# Swapping side chains on a minibinder for a Burkholderiaceae DNA-binding protein

An arginine stands out from an otherwise alanine-rich helical face of the target, a DNA-binding protein from Burkholderiaceae (the sequence may be one domain of it). Beside it runs a loop carrying an isoleucine and two aspartates. The binder is a helical miniprotein of 92 residues. Every structure and binding effect described here is a computational prediction, and none is a measurement.

Target sequence: MTGEAELAARIAQTACQIREWCQRNDYAITIDDCIPERAAARVLGYRSPDALRKQVSDGRNLMNYRLRGNVRHYPVLDVARIIEAGWNRNGK

Starting binder: SESRDERLREIAERFYREFVREMRRELGVSDSSELLEKFVLLIDLANWLFHAQRGDESAARMLRSQLARMSEAERRLIVRQLEKFAKALRSA

Here is the predicted structure of the unmutated complex.
């Protein structure tokens, strides 16, 4: 029971860190709280935006996205959830 | 930041059970993944409310945008829970 609340708090805190990092690095955050693919790739530690795009397209990274022009934008909460899921495997 | 993070986690732990109960009762939401996502959103809304009350216009816009995306029933429940959560944050 309390494990889920702790996970939620960690995801929310990571989301705040992502937003602060985006501001520091001049990545725009949309009004619906999304960031462009190149920012998401850097935050998640992908080699390139194309690597992230491929994993999402292949179904190996389950994030939602919206298109703005030809650029995918990912919800900050989805990116934060993926980060926290990675920590759960190795406890770091 | 760590003491603020610890306080947020403590409050989240207290409110998670009530939030889940209300989501099930009023909205019929029982999927654990959806419940987790909605609770993370509640935490984000509380943080945006805190900053909006201190003059952060960007936080105010995010808060309004998220609430506007909800159905009327969901908004009523979320606002009620948000008021309780924010009150707890002020008391801590």
């Amino acid at each position: 029971m309390t494990g889920e609340a702790e996970l939620a708090a960690r995801i929310a805190q990571t989301a705040c860190q992502i937003r602060e990092w985006c501001q520091r690095n001049d990545y725009a955050i949309t009004i619906d709280d999304c960031i462009p693919e190149r920012a998401a790739a850097r935050v998640l530690g992908y080699r390139s935006p194309d690597a992230l795009r491929k994993q999402v397209s292949d179904g190996r990274n389950l994030m939602n996205y919206r298109l703005r022009g030809n650029v995918r934008h990912y919800p900050v909460l989805d990116v934060a959830r993926i980060i926290e899921a990675g920590w759960n495997r190795n406890g770091k | 930041s760590e003491s603020r993070d610890e306080r947020l986690r403590e409050i989240a732990e207290r409110f998670y059970r009530e939030f889940v109960r209300e989501m099930r009762r009023e909205l019929g939401v029982s999927d654990s993944s959806e419940l987790l996502e909605k609770f993370v959103l509640l935490i984000d809304l509380a943080n945006w409310l805190f900053h909006a009350q201190r003059g952060d216009e960007s936080a105010a816009r995010m808060l309004r945008s998220q609430l506007a995306r909800m159905s009327e029933a969901e908004r009523r429940l979320i606002v009620r829970q948000l008021e309780k959560f924010a009150k707890a944050l002020r008391s801590a």

The binder's second helix lays Leu36, Phe39, Val40 and Ile43 around target Ala8, while its Asp44 and Trp48 meet target Arg19. Its first helix covers the target's N-terminal end, and its third reaches the loop at target Ile31 and Asp33. Each round makes swaps in the parent sequence, the best binder so far, and is judged against it.

## Round 1: Leu8→Tyr/Gln66→Trp

Leu8→Tyr/Gln66→Trp weakens predicted affinity for the target. In the parent, binder Leu8 has no steady target contact, and Gln66 only grazes target Asp32 and Asp33. The variant has no reliable binding pose. A bulky indole may suit that acidic loop poorly, or the tyrosine may disturb the binder's own packing, but the two effects cannot be separated.

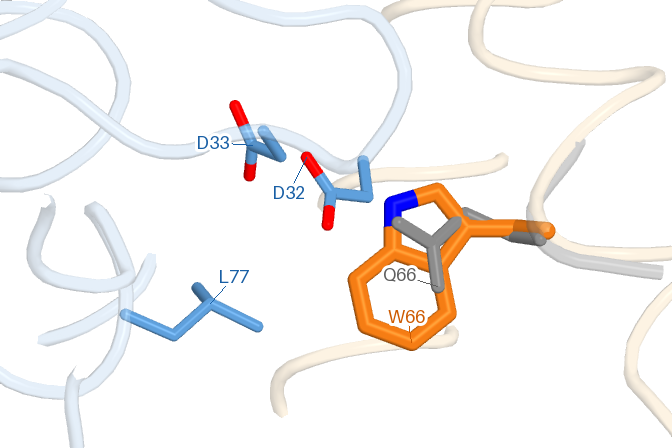
Gln66→Trp near target Asp32, Asp33 and Leu77, with the old side chain gray, the new one orange and target residues blue. In every panel, a dashed line is a polar contact in that particular model; the text counts only contacts that most of the models share.

## Round 2: Phe39→Gln/Met62→Trp

With Phe39→Gln/Met62→Trp, predicted binding deteriorates sharply. Binder Phe39 rests on target Ala8 and Met62 on target Ile31 and Asp33, whereas the variant cannot be placed with confidence. Glutamine puts a polar amide over a methyl group, and tryptophan replaces a flexible chain with a rigid ring. Either could be responsible.

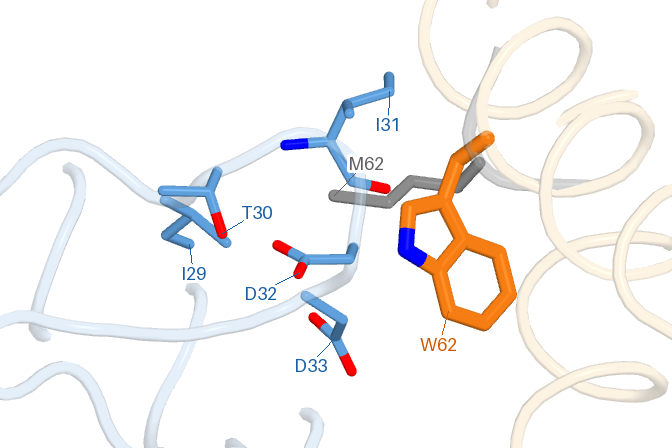
Met62→Trp, laid onto the parent's pose, beside target Ile29 through Asp33.

## Round 3: Arg61→Phe/Arg69→His

Arg61→Phe/Arg69→His is expected to lower affinity greatly. Binder Arg61 just brushes target Ile31, and Arg69 lies near the like charge of target Arg66. Easing that repulsion might seem helpful, yet no dependable pose emerges. Both swaps remove positive charge near an acidic target loop, which may matter more.

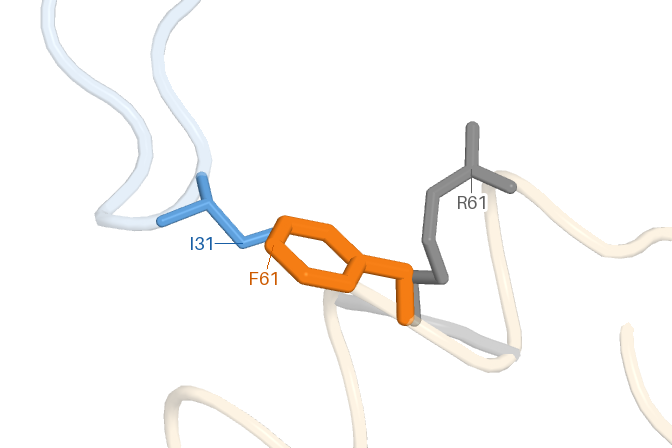
Arg61→Phe, laid onto the parent's pose, beside target Ile31.

## Round 4: Arg61→Tyr/Arg69→Tyr

The binder bearing Arg61→Tyr/Arg69→Tyr falls far below the parent in predicted binding. Tyrosines can hydrogen-bond, but they give no trustworthy pose in place of the arginines near target Ile31 and Arg66. The shared loss of positive charge could explain both this round and the last, although neither arginine is changed alone.

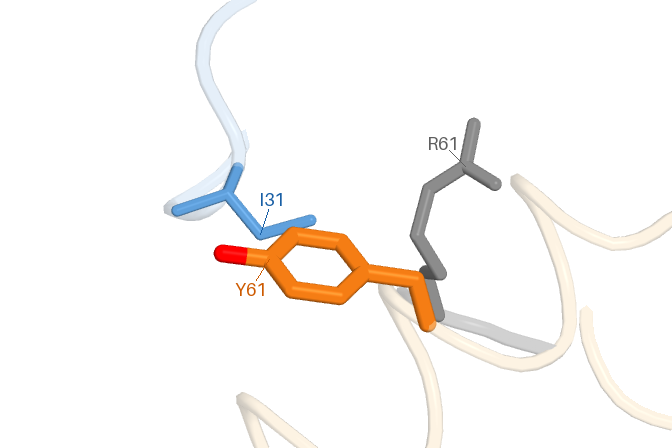
Arg61→Tyr, laid onto the parent's pose, next to target Ile31.

## Round 5: Glu13→Lys

Glu13→Lys severely weakens predicted affinity. Binder Glu13 sits against target Thr2, and with lysine the binding mode becomes uncertain. Glutamate has no salt bridge to the target to lose, so its contacts do not explain the size of the drop. One possibility is that an acid suits the partial positive charge at the start of the target's helix.

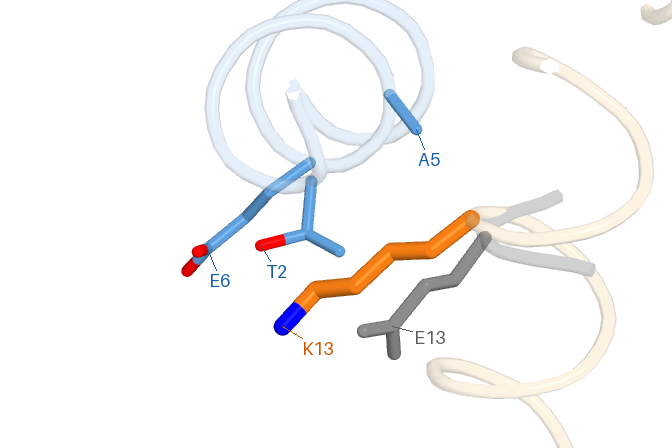
Glu13→Lys, laid onto the parent's pose, with target Thr2, Ala5 and Glu6.

## Round 6: Phe39→Tyr

For Phe39→Tyr, computed binding drops far below the parent's. The phenyl ring covers target Ala8, and adding just a hydroxyl leaves no convincing pose. The position probably needs an entirely nonpolar side chain, since a neighboring alanine offers a hydroxyl no side-chain partner.

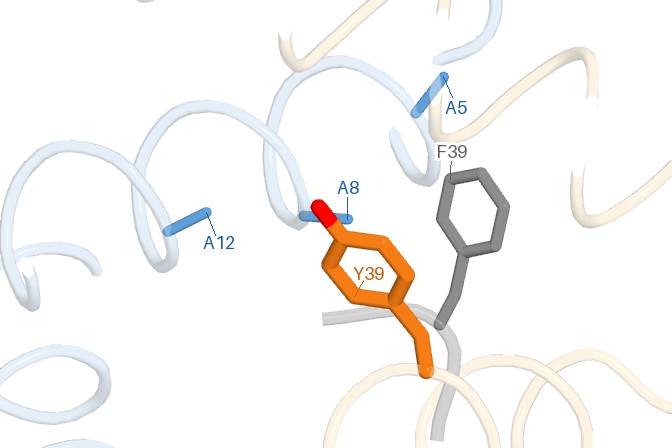
Phe39→Tyr with target Ala5, Ala8 and Ala12.

## Round 7: Phe39→Thr/Arg61→Ile

Phe39→Thr/Arg61→Ile is expected to cost a great deal of affinity. The variant gives up the ring on target Ala8 and the arginine near target Ile31, and it finds no reliable placement. The blame cannot be divided, but glutamine, tyrosine and threonine all bring a polar group to binder position 39, and all appear in much poorer designs.

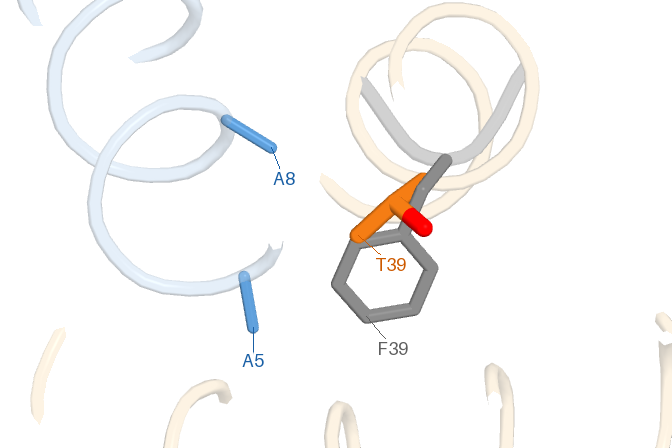
Phe39→Thr with target Ala5 and Ala8.

## Round 8: Arg17→Phe/Ile43→Met

The binder bearing Arg17→Phe/Ile43→Met badly underperforms the parent in the predictions. Binder Arg17 makes no lasting target contact, while Ile43 lies across target Ala8 and Ala12. The new pose is too uncertain to read. Methionine may fit that shallow surface less well than a compact, branched chain, though the phenylalanine could also be at fault.

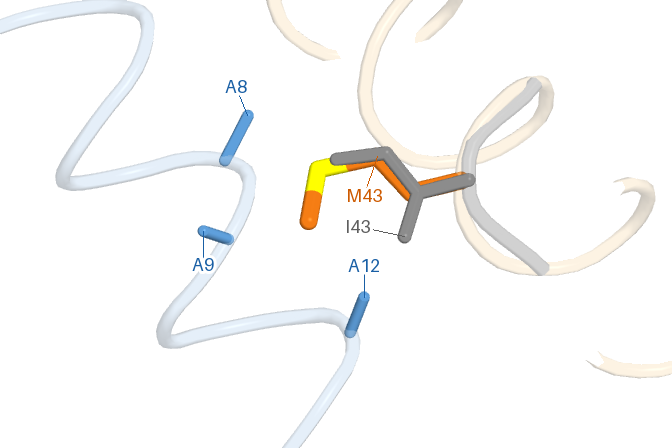
Ile43→Met, laid onto the parent's pose, over target Ala8, Ala9 and Ala12.

## Round 9: Trp48→Phe

Trp48→Phe improves predicted affinity. Tryptophan contacts both target Arg19 and Asp33, while phenylalanine keeps only the arginine. Elsewhere, binder Asn47 gains contact with target Cys16, and Met62 loses target Ile31. An aromatic ring is a good neighbor for an arginine, and the smaller one plausibly lets the helix settle more comfortably. Phe48 enters the parent sequence.

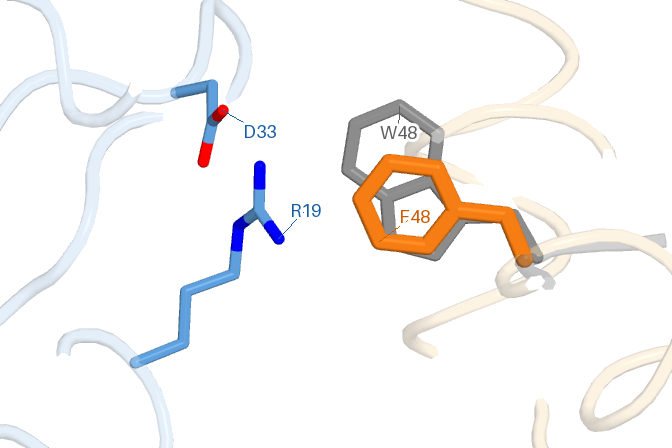
Trp48→Phe beside target Arg19 and Asp33.

## Round 10: Leu36→Glu/Ile43→Lys

With Leu36→Glu/Ile43→Lys, modelled binding deteriorates steeply. Binder Leu36 covers target Glu4, Leu7 and Ala8, and Ile43 now covers target Ala8, Ala9 and Ala12. No credible pose remains after the swaps. Two charges on a largely nonpolar surface would be costly to bury, and the new glutamate would also face target Glu4.

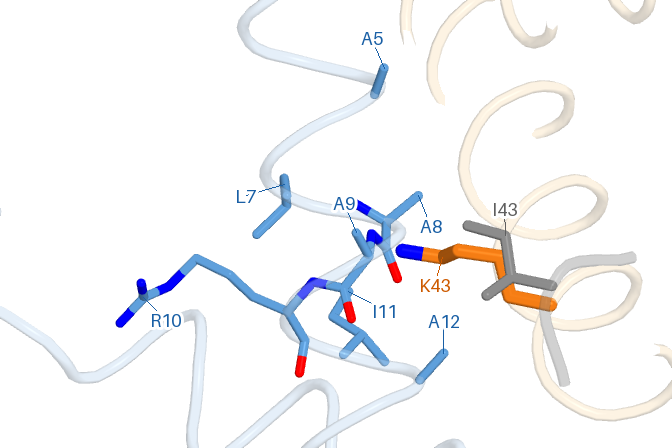
Ile43→Lys, laid onto the parent's pose, along the target helix from Ala5 to Ala12.

## Round 11: Asp44→Glu

Asp44→Glu is expected to lower affinity substantially. Aspartate forms a salt bridge with target Arg19, close to the like charge of target Asp33. Glutamate keeps the bridge and adds contact with target Ala12 and Leu77, while binder Asn47 loses target Cys16. These contacts hardly account for so large a fall. The extra methylene may crowd the interface, in which case length matters here as well as charge.

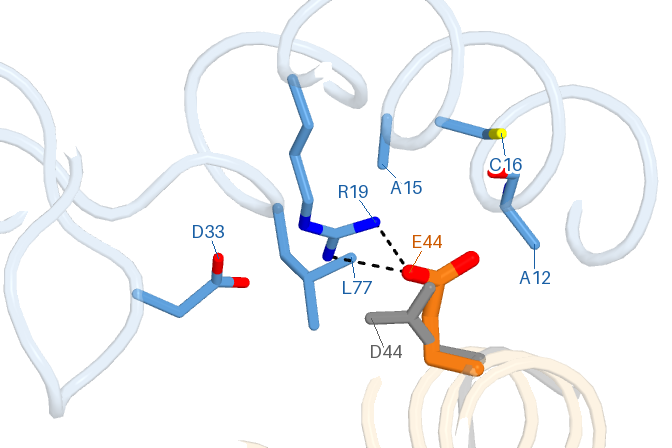
Asp44→Glu among target Ala12, Cys16, Arg19, Asp33 and Leu77.

## Round 12: Asp5→Asn/Glu6→Asp

The binder bearing Asp5→Asn/Glu6→Asp performs like the parent in predicted binding. Asp5 touches target Gln13 and makes a backbone hydrogen bond with it, and asparagine likewise touches and hydrogen-bonds to that residue. Binder position 6 has no steady contact either way. These conservative swaps change little and are not kept.

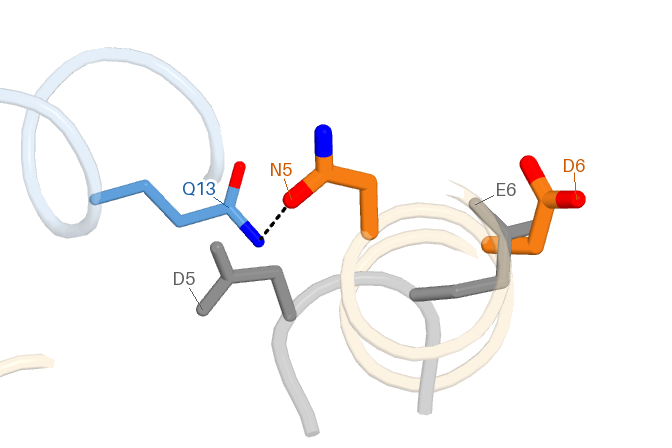
Asp5→Asn/Glu6→Asp with target Gln13.

## Round 13: Asp44→His

Asp44→His greatly weakens predicted affinity. Histidine cannot supply the negative charge that pairs with target Arg19, and the variant has no dependable pose. Together with the glutamate result, this suggests that the position wants a short acid, even with target Asp33 nearby.

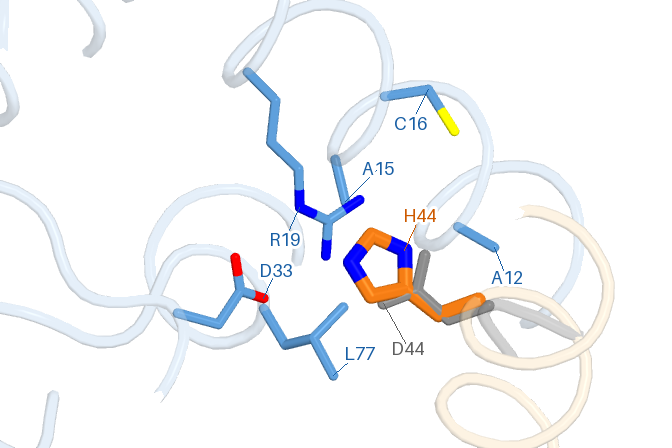
Asp44→His, laid onto the parent's pose, among target Ala12, Cys16, Arg19, Asp33 and Leu77.

## Round 14: Glu37→Met/Ser58→Gln

With Glu37→Met/Ser58→Gln, predicted binding improves. Neither original residue contacts the target steadily. Methionine now reaches target Ile11, Leu77 and Arg81, while glutamine only skims target Gln23 and Ile29. Binder Asp5 loses its contacts with target Gln13, and Phe39 loses one with target Ala5. Extending the nonpolar patch with methionine is the likelier source of the gain, but neither swap is tested alone. Both are carried forward.

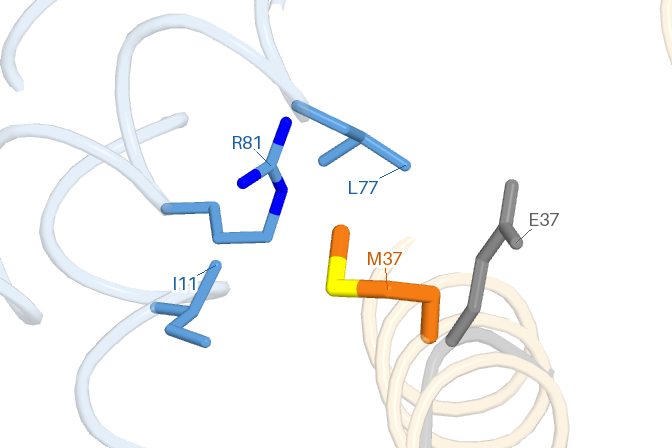
Glu37→Met with target Ile11, Leu77 and Arg81.

## Round 15: Asp5→Glu/Met62→Arg

Asp5→Glu/Met62→Arg is expected to leave affinity about intact. Binder position 5 is now clear of the target with either acid. Met62 rests on target Asp33, but arginine sits near the like charge of target Arg19 and makes no salt bridge with the aspartate. The position appears to tolerate this long, flexible chain, and the parent stays as it is.

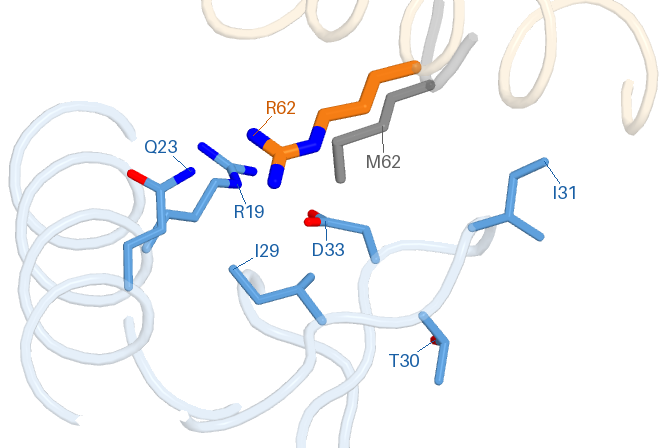
Met62→Arg near target Arg19, Gln23, Ile29, Ile31 and Asp33.

## Round 16: Leu36→Val

The binder bearing Leu36→Val roughly matches the parent in computed binding. Valine covers the same target residues as leucine, Glu4, Leu7 and Ala8, and binder Tyr16 gains a hydrogen bond to target Glu4. A smaller nonpolar side chain seems sufficient, but the added bond brings no clear benefit. The parent retains leucine.

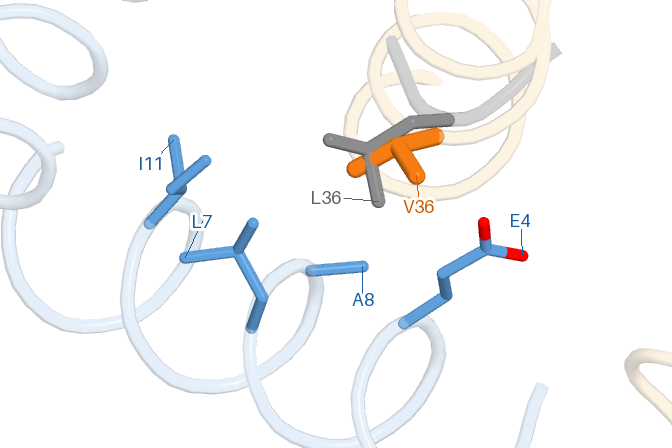
Leu36→Val against target Glu4, Leu7, Ala8 and Ile11.

## Round 17: Leu41→Arg/Met62→Arg

Leu41→Arg/Met62→Arg leaves predicted affinity essentially unchanged. Binder Leu41 rests on target Leu77, which its replacement hardly reaches. Arg62 again approaches target Arg19, this time also leaning on target Ile29. Both positions probably lie at the rim, where a charged tip can stay in water. Neither swap is adopted.

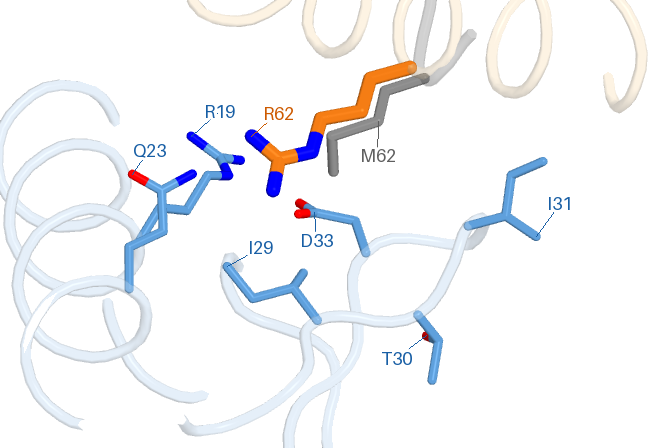
Met62→Arg with target Arg19, Gln23, Ile29, Ile31 and Asp33.

## Round 18: Leu36→Val/Val40→Ala

For Leu36→Val/Val40→Ala, modelled binding improves on the parent. Val36 keeps leucine's contacts. Val40 touches target Ala8, Ile11, Ala12 and Leu77, whereas alanine keeps only the first two. Binder Tyr16 again hydrogen-bonds to target Glu4, and Ile43 gains contact with target Ala9. Since Leu36→Val alone makes no clear difference, the gain points to Ala40, by itself or together with Val36. Less bulk may let the two helices sit closer. Both swaps are kept.

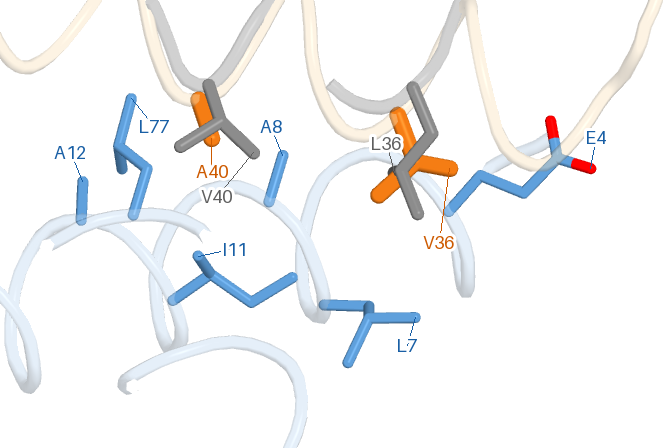
Leu36→Val/Val40→Ala against target Glu4, Leu7, Ala8, Ile11, Ala12 and Leu77.

## The resulting design

The best design overall carries Leu36→Val/Glu37→Met/Val40→Ala/Trp48→Phe/Ser58→Gln. Its predicted binding is far better than the starting binder's, and its interface is modelled with confidence.

Final binder: SESRDERLREIAERFYREFVREMRRELGVSDSSELVMKFALLIDLANFLFHAQRGDEQAARMLRSQLARMSEAERRLIVRQLEKFAKALRSA

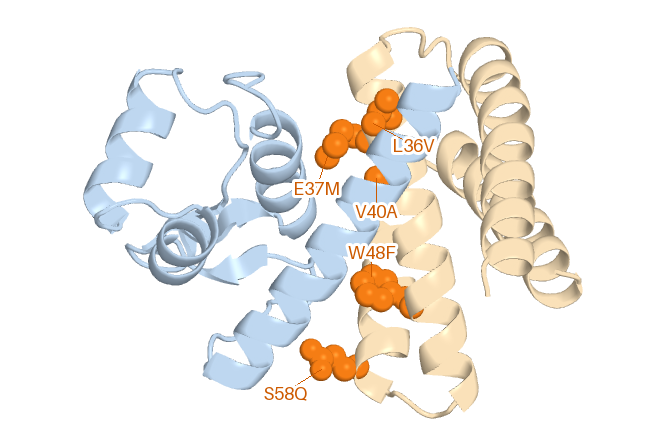
The whole final complex, with the target pale blue, the binder pale orange and side chains that differ from the start as orange spheres.

## What this target wants from a binder

The predictions favor a close-fitting nonpolar helix over target Ala8, Ile11 and Ala12. On the binder, that means valine at 36, phenylalanine at 39, alanine at 40 and isoleucine at 43, with Met37 extending the patch toward target Leu77 and Arg81. At target Arg19, they favor a short acid, Asp44, and a modest aromatic ring, Phe48.

Around this core, binder Glu13 on target Thr2 is worth keeping. The final model also has binder Tyr16 and Ser32 hydrogen-bonded to target Glu4, and Ser65 to the backbone of target Ile31, though none of these three is varied. Binder positions 5, 6, 41 and 62 tolerate some changes.

The predictions argue against polar groups at binder position 39, a longer acid or histidine at 44, and lysine at 13. On the less specific evidence of paired swaps, they also disfavor charges at 36 and 43 and aromatic replacements for Arg61 and Arg69. Extra contacts alone are a poor guide, since on this face a smaller side chain touching fewer residues can give the better predicted binder.